A binder at this site has to solve two chemical problems together: satisfying the backbone hydrogen bonds of an exposed β-strand, and covering the nonpolar side chains beside it while accommodating charged neighbors. The target is a CHRD domain-containing protein from Dyadobacter, possibly just one domain of it, and the binder is a 64-residue minibinder.

Target sequence: MAFSCDDHVVPEEPTEEPVTAFTSTSAGLAFNLVIYNYTFGSLGMVPVMEHGIVRVNADVNSVGILPTVDDKKIISNEAAAVKIFGVFEVVTPELKKIYYRPYAILENGNVIYGNVNSIISNP

Starting binder: SEDDEEELRRFIRRLFRVVRRILRRIFRRNGKPELEFTITFSYDPGNEDEVIEKIKKKIEKLNQ

This is the structural model for those sequences.
Amino acid sequence: MAFSCDDHVVPEEPTEEPVTAFTSTSAGLAFNLVIYNYTFGSLGMVPVMEHGIVRVNADVNSVGILPTVDDKKIISNEAAAVKIFGVFEVVTPELKKIYYRPYAILENGNVIYGNVNSIISNP
Amino acid sequence: SEDDEEELRRFIRRLFRVVRRILRRIFRRNGKPELEFTITFSYDPGNEDEVIEKIKKKIEKLNQ
């Protein structure tokens, strides 16, 4: 008697696999430096190619701006890991509202963002 | 956990205090220097001193 066990590949059912995601984002100002920090809460199976902060300098009266990877990127020099990262940038001496969020570009081309926050730069 | 969040807050406050002290010294000695740089770091519990020292050295190099 012969068995044939290869009539089809059973599709994988949806699972609760870990995904690349951020859990926190914040920033602080020191003179004309902005110090951003963000945390990966988890990493998925697709490697992270690049991560950091994306940000937009906007009018202090602006609302609801979402930075993307097409805006200014401040790229971390460190490999992604489940831990806290930080990046610094120099700001101009103008009064601005800075919208920022962490980003990660995955090896498959997908882009993951964390929550947007804002801070007022005051030279 | 709550303890991890508190440790993060303490680390960020300490980093902020260190950076402000260095920049205040630089500004006092040199006026208002133009600063163009990016510094990156990561944090683990137990390596705070190393991270802060690395950042201090990078900032001090900008003033050379």

All structures and effects here are computational, with each outcome decided by a prediction and not by an assay.

At the start, the binder's strand pairs with the target through backbone hydrogen bonds from I39, F41 and Y43 to target F88, G86 and I84, respectively. The binder's first helix lies across a largely nonpolar patch that includes target F31, L33 and I35. Each trial is compared with the baseline, meaning the best design so far, which is initially the starting binder.

## Trial 1: strand and following loop

F37Y, T38I, S42K and D44E together make predicted binding much weaker. In the baseline, binder F37 and T38 rest against target V90 and I74, S42 hydrogen bonds to target E78 and K83, and D44 forms a salt bridge with that same lysine. The variant cannot be placed reliably, so its contacts are unknown. A lysine at 42 may crowd or repel target K83, but the four substitutions cannot be separated.

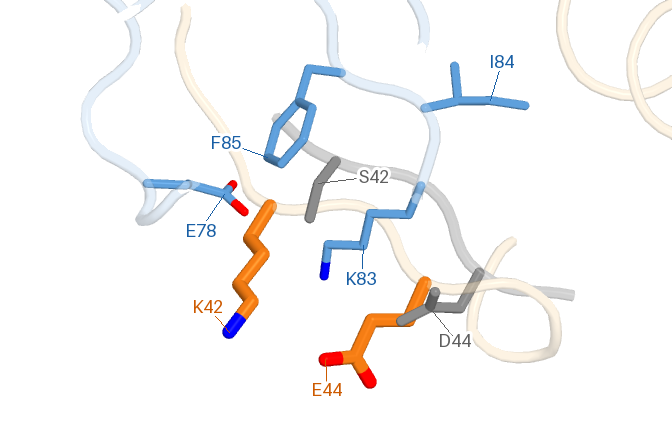
S42K and D44E overlaid on the baseline pose near target E78 and K83, with old side chains gray, new ones orange and target residues blue. Here and below, any dashes link polar atoms that lie close in one sampled model; the text follows the consensus of the predictions, so the two can differ.

## Trial 2: strand and preceding loop

The combination of L35Y, I39L and S42F is predicted to weaken binding greatly. Binder L35 only grazes the target in the baseline, while I39 lies against target F88. S42F puts a large ring where a small hydroxyl meets target E78 and K83. Losing that polar fit is a plausible cause, although no dependable pose emerges and the other two substitutions may contribute.

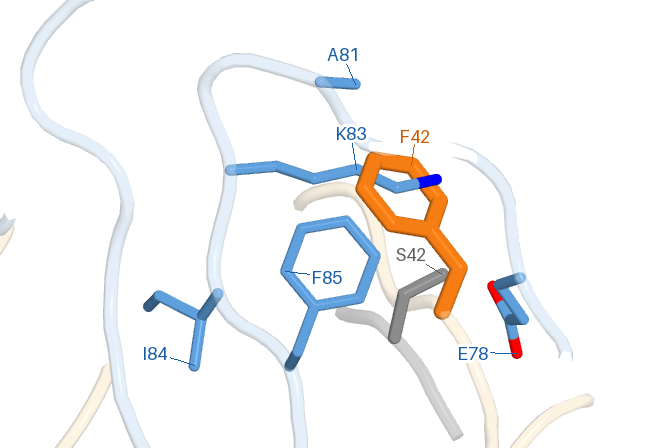
S42F overlaid on the baseline pose beside target E78, K83 and F85.

## Trial 3: middle of the strand

With F41I alone, predicted binding is much weaker. Binder F41 pairs with the backbone of target G86 and packs against both G86 and F88. Glycine has no side chain, which leaves room for a flat ring to lie over the sheet. Isoleucine is nonpolar and favors strands, yet it gives no convincing complex, suggesting that shape matters here.

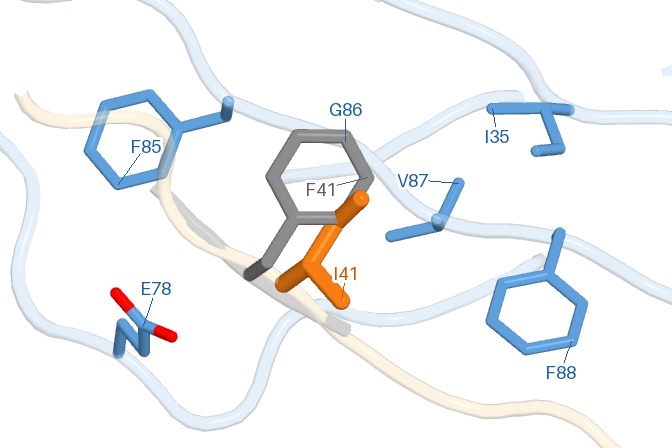
F41I with target I35, G86 and F88.

## Trial 4: first helix and strand

F16M, L23K and F41I are predicted to weaken binding sharply. Binder F16 covers target G28, L29, A30 and I35 in the baseline, and L23 touches target F31. The variant's placement is uncertain. Since F41I causes a large loss by itself, this says little about the two helix substitutions, except that they do not compensate.

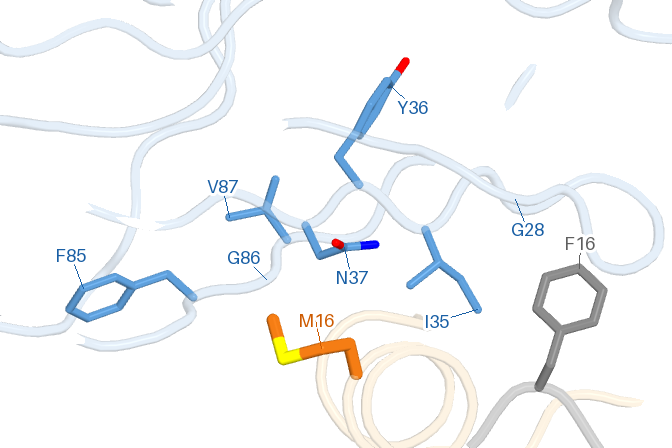
F16M overlaid on the baseline pose near target G28 and I35.

## Trial 5: loop after the strand

D44N leaves predicted binding essentially unchanged. The neutral amide gives up the salt bridge to target K83 and only brushes it, while binder R24 picks up a contact with target F31. The salt bridge appears dispensable, perhaps because water competes well for charges at the rim of an interface. The starting binder remains the baseline.

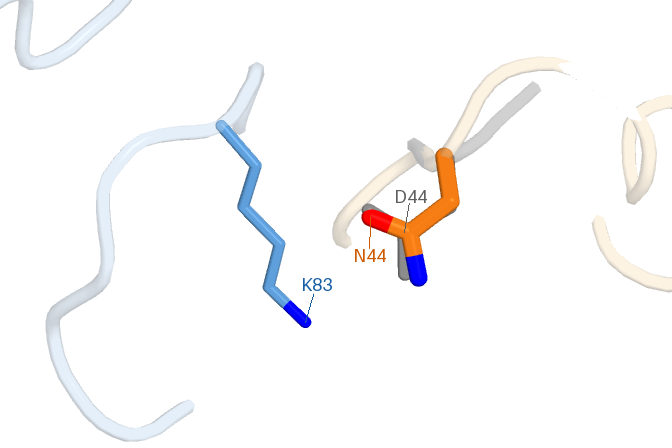
D44N next to target K83.

## Trial 6: middle of the strand

Predicted binding is weaker with F41L. The loss is smaller than with isoleucine, but the complex is again too uncertain to read. Leucine branches farther from the backbone and may imitate phenylalanine somewhat better, while still lacking a flat face to cover target G86.

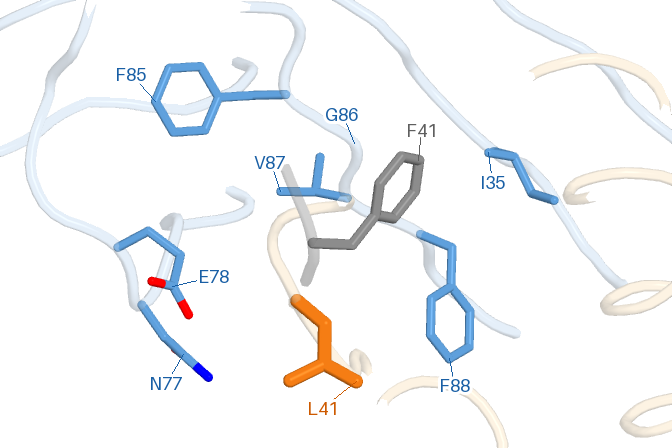
F41L among target I35, G86 and F88.

## Trial 7: center of the first helix

V19A is predicted to strengthen binding greatly and becomes part of the baseline. Binder V19 touches target L33 and F88, whereas alanine touches only F88. Elsewhere, binder E36 gains contacts with target V91 and T92, and binder F37 reaches target F88. Binder F41 loses its contact with F88, and T40 loses its hydrogen bond to the backbone of target N77.

Alanine favors helices more than valine does, and its small size may let the helix settle more comfortably against the sheet. The shifts along the strand are consistent with such a reseating.

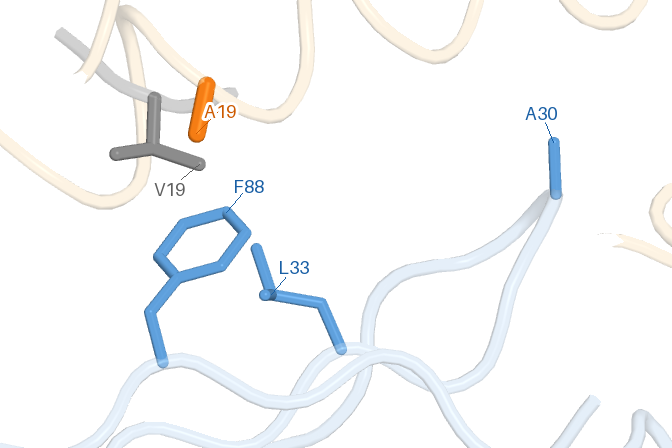
V19A near target A30, L33 and F88.

## Trial 8: both helices and strand

Combining I12T, F16V, F37L and I55F gives weaker predicted binding. Binder T12 trades packing on target I35 for a hydrogen bond to target N37, and V16 touches target L29 in place of G28. Binder L37 keeps its backbone bond to target V90 but no longer reaches target F88. F55 still touches F88, while binder I59 loses it, and binder E36 stops packing against target V91 and T92.

Poorer coverage of F88 may outweigh the new hydrogen bond. Two β-branched residues could also strain the helix, but no substitution is tested alone.

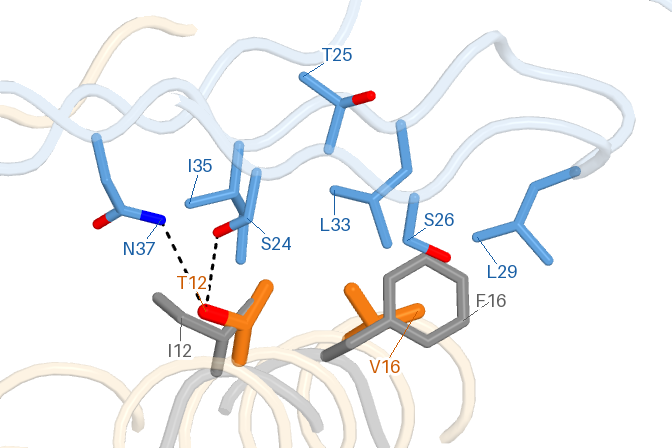
F16V and I12T with target L29, L33, I35 and N37.

## Trial 9: first helix and strand

For F27D, F41M and S42Q, predicted binding is much weaker. Aspartate replaces a binder ring that touches target F31, flexible methionine replaces the ring over target G86 and V87, and glutamine lengthens the side chain that meets target E78 and K83. Any of these could disturb the fit, and there is no trustworthy pose to tell them apart.

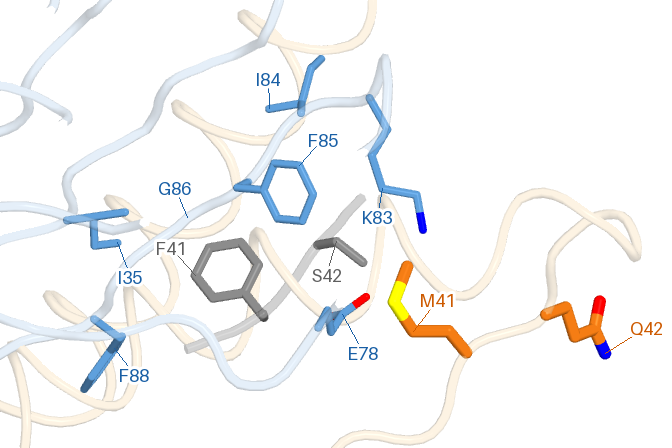
S42Q and F41M overlaid on the baseline pose near target E78, K83 and G86.

## Trial 10: strand and preceding loop

P33M, E36D and F41D bring a large drop in predicted binding. Binder P33 has only a glancing contact with target P93, but E36 hydrogen bonds to the backbone of target T92, which a shorter aspartate might not reach. F41D puts a charge where a ring covers target G86, probably at a high cost in lost hydration. The variant has no settled position on the target, so these remain inferences.

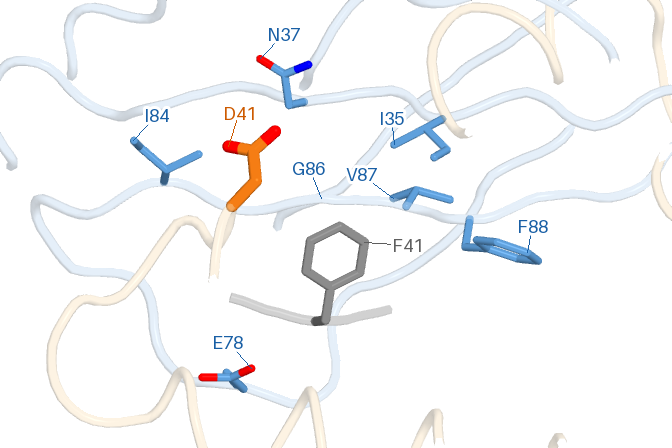
F41D overlaid on the baseline pose near target I35, G86 and V87.

## Trial 11: middle of the strand

On its own, F41N is predicted to weaken binding severely. Asparagine has a planar end, but it is small and polar, and no reliable complex forms in the model. An amide seems unable to replace the broad nonpolar surface that binder F41 lays over target G86 and V87.

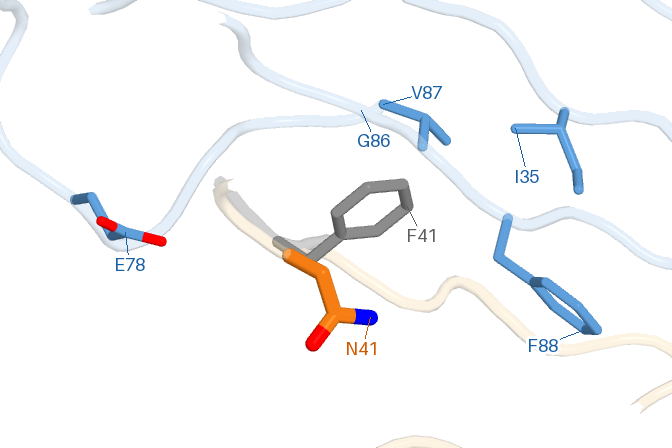
F41N overlaid on the baseline pose beside target G86, V87 and F88.

## Trial 12: first helix and strand

Predicted binding is much weaker with L15M, R24F, F27I and T40Q. In the baseline, binder L15 meets target I35, R24 grazes target L29 and F31, F27 rests on F31, and T40 sits against target S76. Threonine suits a strand and is compact, so glutamine may fit less well. With four substitutions and an unresolved pose, the contacts cannot explain the loss.

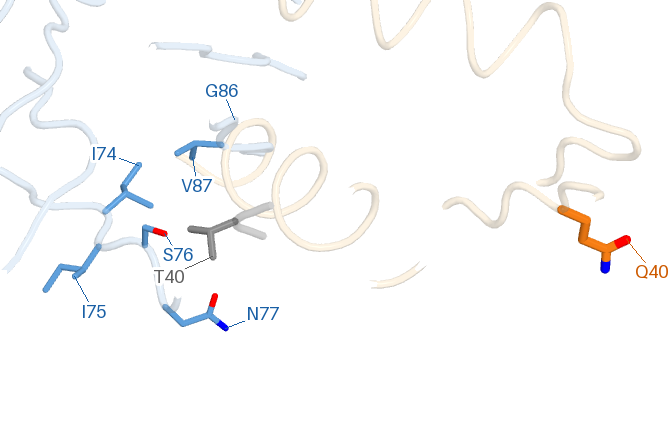
T40Q overlaid on the baseline pose near target S76, N77 and V87.

## Trial 13: along the first helix

I12N, F16L and R20L together make predicted binding stronger, and all three join the baseline. Binder N12 keeps the contact with target I35 and adds a hydrogen bond to target N37. L16 stays on target L33 and I35 while exchanging G28 for L29, and L20 packs on target L33 where arginine touched F31. Binder L8 also reaches target N37, and the salt bridge from binder D44 to target K83 disappears.

Two helix-favoring leucines on a nonpolar patch, with an amide at its polar edge, make a plausible match. The credit belongs to the set, especially as T12 also bonds to N37 in trial 8 without an overall gain.

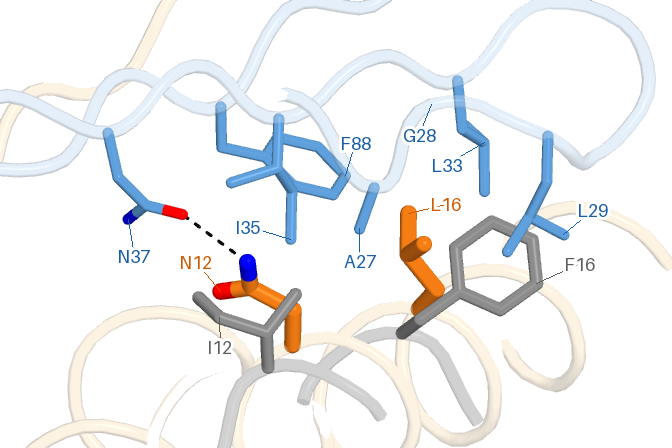
F16L and I12N against target L29, L33, I35 and N37.

## Trial 14: both helices and strand

A19L, F41Y and I59V are predicted to weaken binding substantially. Binder L19 regains the contact with target L33 that valine had, while V59 largely withdraws from target F88. Y41 keeps its packing and backbone bond at target G86 and adds a hydrogen bond to target N37. Binder T40 gains contacts with target N77 and V87, but N12 loses target I35 and binder F37 loses its backbone bond to target V90.

Given trial 7, extra bulk at 19 is a reasonable suspect, since it could push the binder out of its fit. The other substitutions may share responsibility.

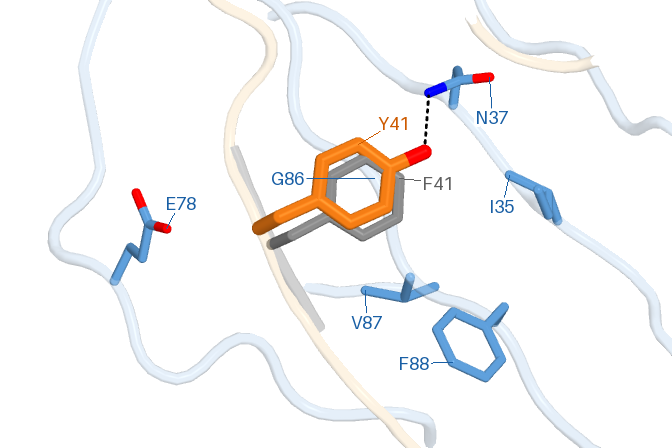
F41Y with target N37, G86 and V87.

## Trial 15: start of the first helix

D3A makes no appreciable difference to predicted binding, and the baseline stays as it is. Neither aspartate nor alanine makes a lasting contact with the target, so this binder position appears to lie outside the interface.

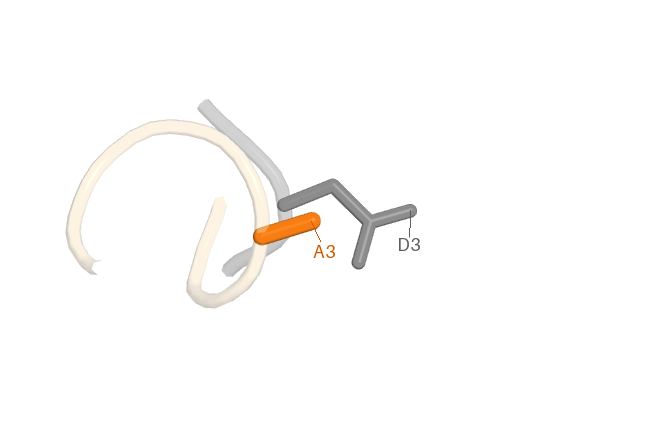
D3A, with no target residue close enough to be drawn.

## Trial 16: middle of the strand

F41V leaves predicted binding far weaker, with no well-defined pose. Valine is an excellent strand former, but like isoleucine it branches close to the backbone and probably cannot spread over target G86 and V87.

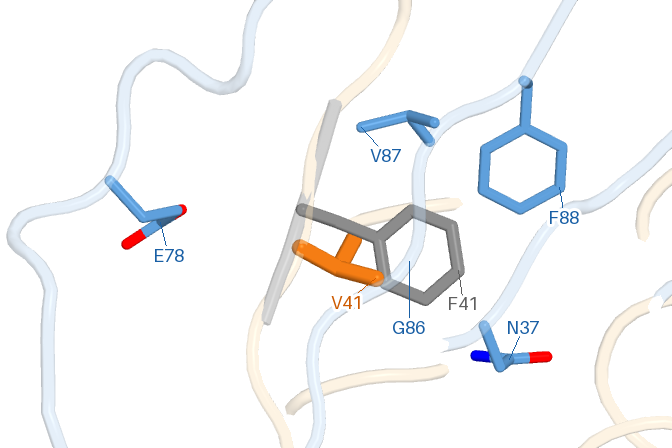
F41V near target G86, V87 and F88.

## Trial 17: along the strand

With I39A, predicted binding is stronger, and alanine is carried into the baseline. The backbone hydrogen bond to target F88 survives, while the side-chain packing on that residue is lost. The contacts alone do not explain the gain. As at binder position 19, a smaller side chain may leave more room for the target's ring.

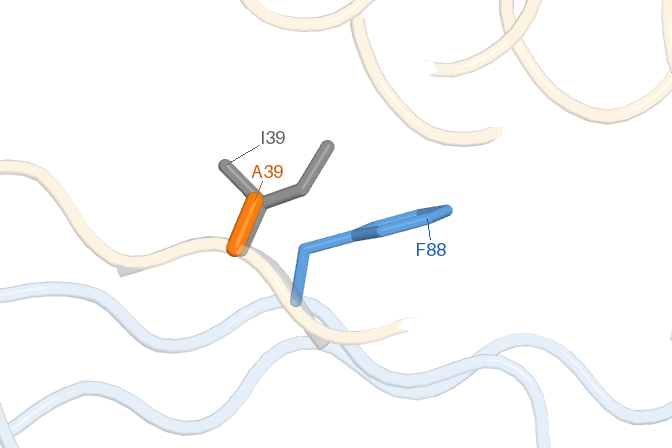
I39A beside target F88.

## Trial 18: middle of the strand

F41S is predicted to weaken binding markedly, and the variant cannot be positioned with confidence. Serine could still supply the backbone hydrogen bond to target G86, but it would leave most of the space above that glycine empty. Backbone pairing alone seems insufficient here.

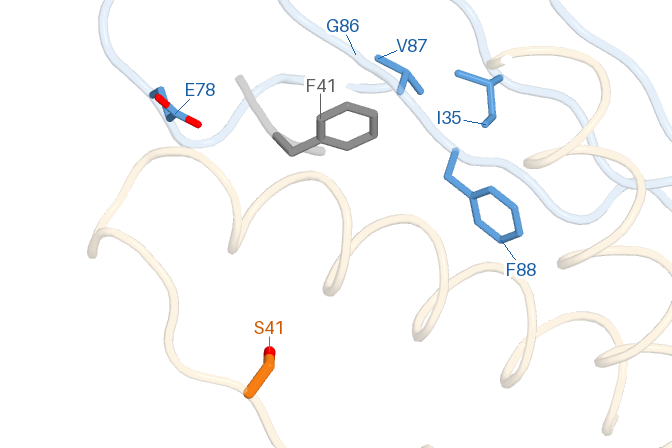
F41S overlaid on the baseline pose near target G86, V87 and F88.

## Trial 19: first helix, loop and strand

Together, I22T, E34S, L35V and F41Y give stronger predicted binding and are all kept. Binder position 22 has no steady target contact before or after, and S34 and V35 only skim the target around T92. Y41 retains the packing and backbone bond at target G86, though it no longer packs on V87. Binder P33 now hydrogen bonds through its backbone to target N32 and rests on target L33, and binder E36 forms a salt bridge with target K72. Binder L8 loses target I84.

The gain may come from a repositioned loop, but no substitution is isolated. Tyrosine at 41 appears both here and in trial 14, with opposite outcomes, so it is compatible with the site without being shown to surpass phenylalanine.

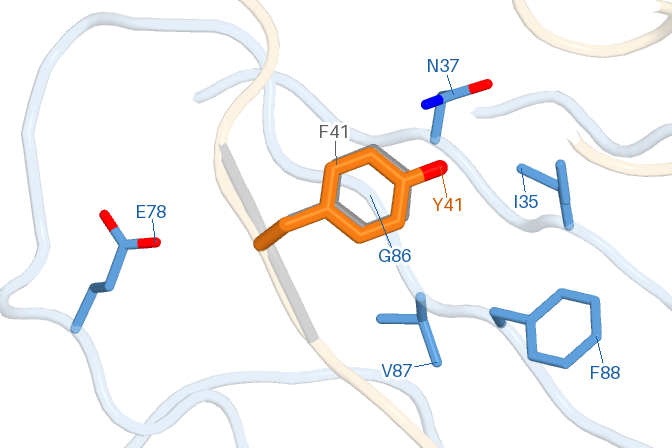
F41Y among target I35, N37, G86 and F88.

## What the predictions favor

The best design overall comes from trial 19 and carries I12N, F16L, V19A, R20L, I22T, E34S, L35V, I39A and F41Y. Its interface is modelled with confidence, and its predicted binding is much stronger than the starting binder's.

Final binder: SEDDEEELRRFNRRLLRVALRTLRRIFRRNGKPSVEFTATYSYDPGNEDEVIEKIKKKIEKLNQ

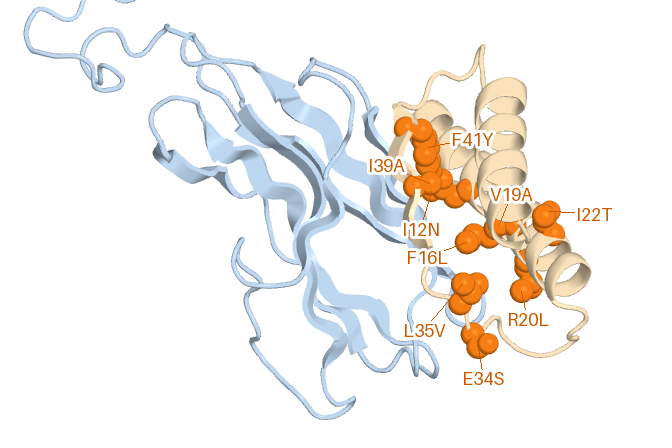
The final complex, with the target pale blue, the binder pale orange and side chains that differ from the start shown as orange spheres.

The predictions favor a binder strand whose positions 37, 39, 41 and 43 pair with the backbone of target V90, F88, G86 and I84. The clearest requirement is an aromatic ring at 41, phenylalanine or tyrosine, over the target's glycine. Beside target F88, alanine is favored at both 19 and 39, each supported by a single substitution.

On the binder helix, leucines at 16 and 20 suit the patch around target L33, and asparagine at 12 suits target N37, although these are supported only as a group. Binder F37, T40 and S42 are worth keeping, with serine's hydroxyl serving target E78 and K83, but their replacements are only tested alongside other changes. The charges at binder positions 3 and 44 appear optional.

The predictions argue against aliphatic or small polar residues at 41, extra bulk at 19 and 39 and, more tentatively, large side chains at 42.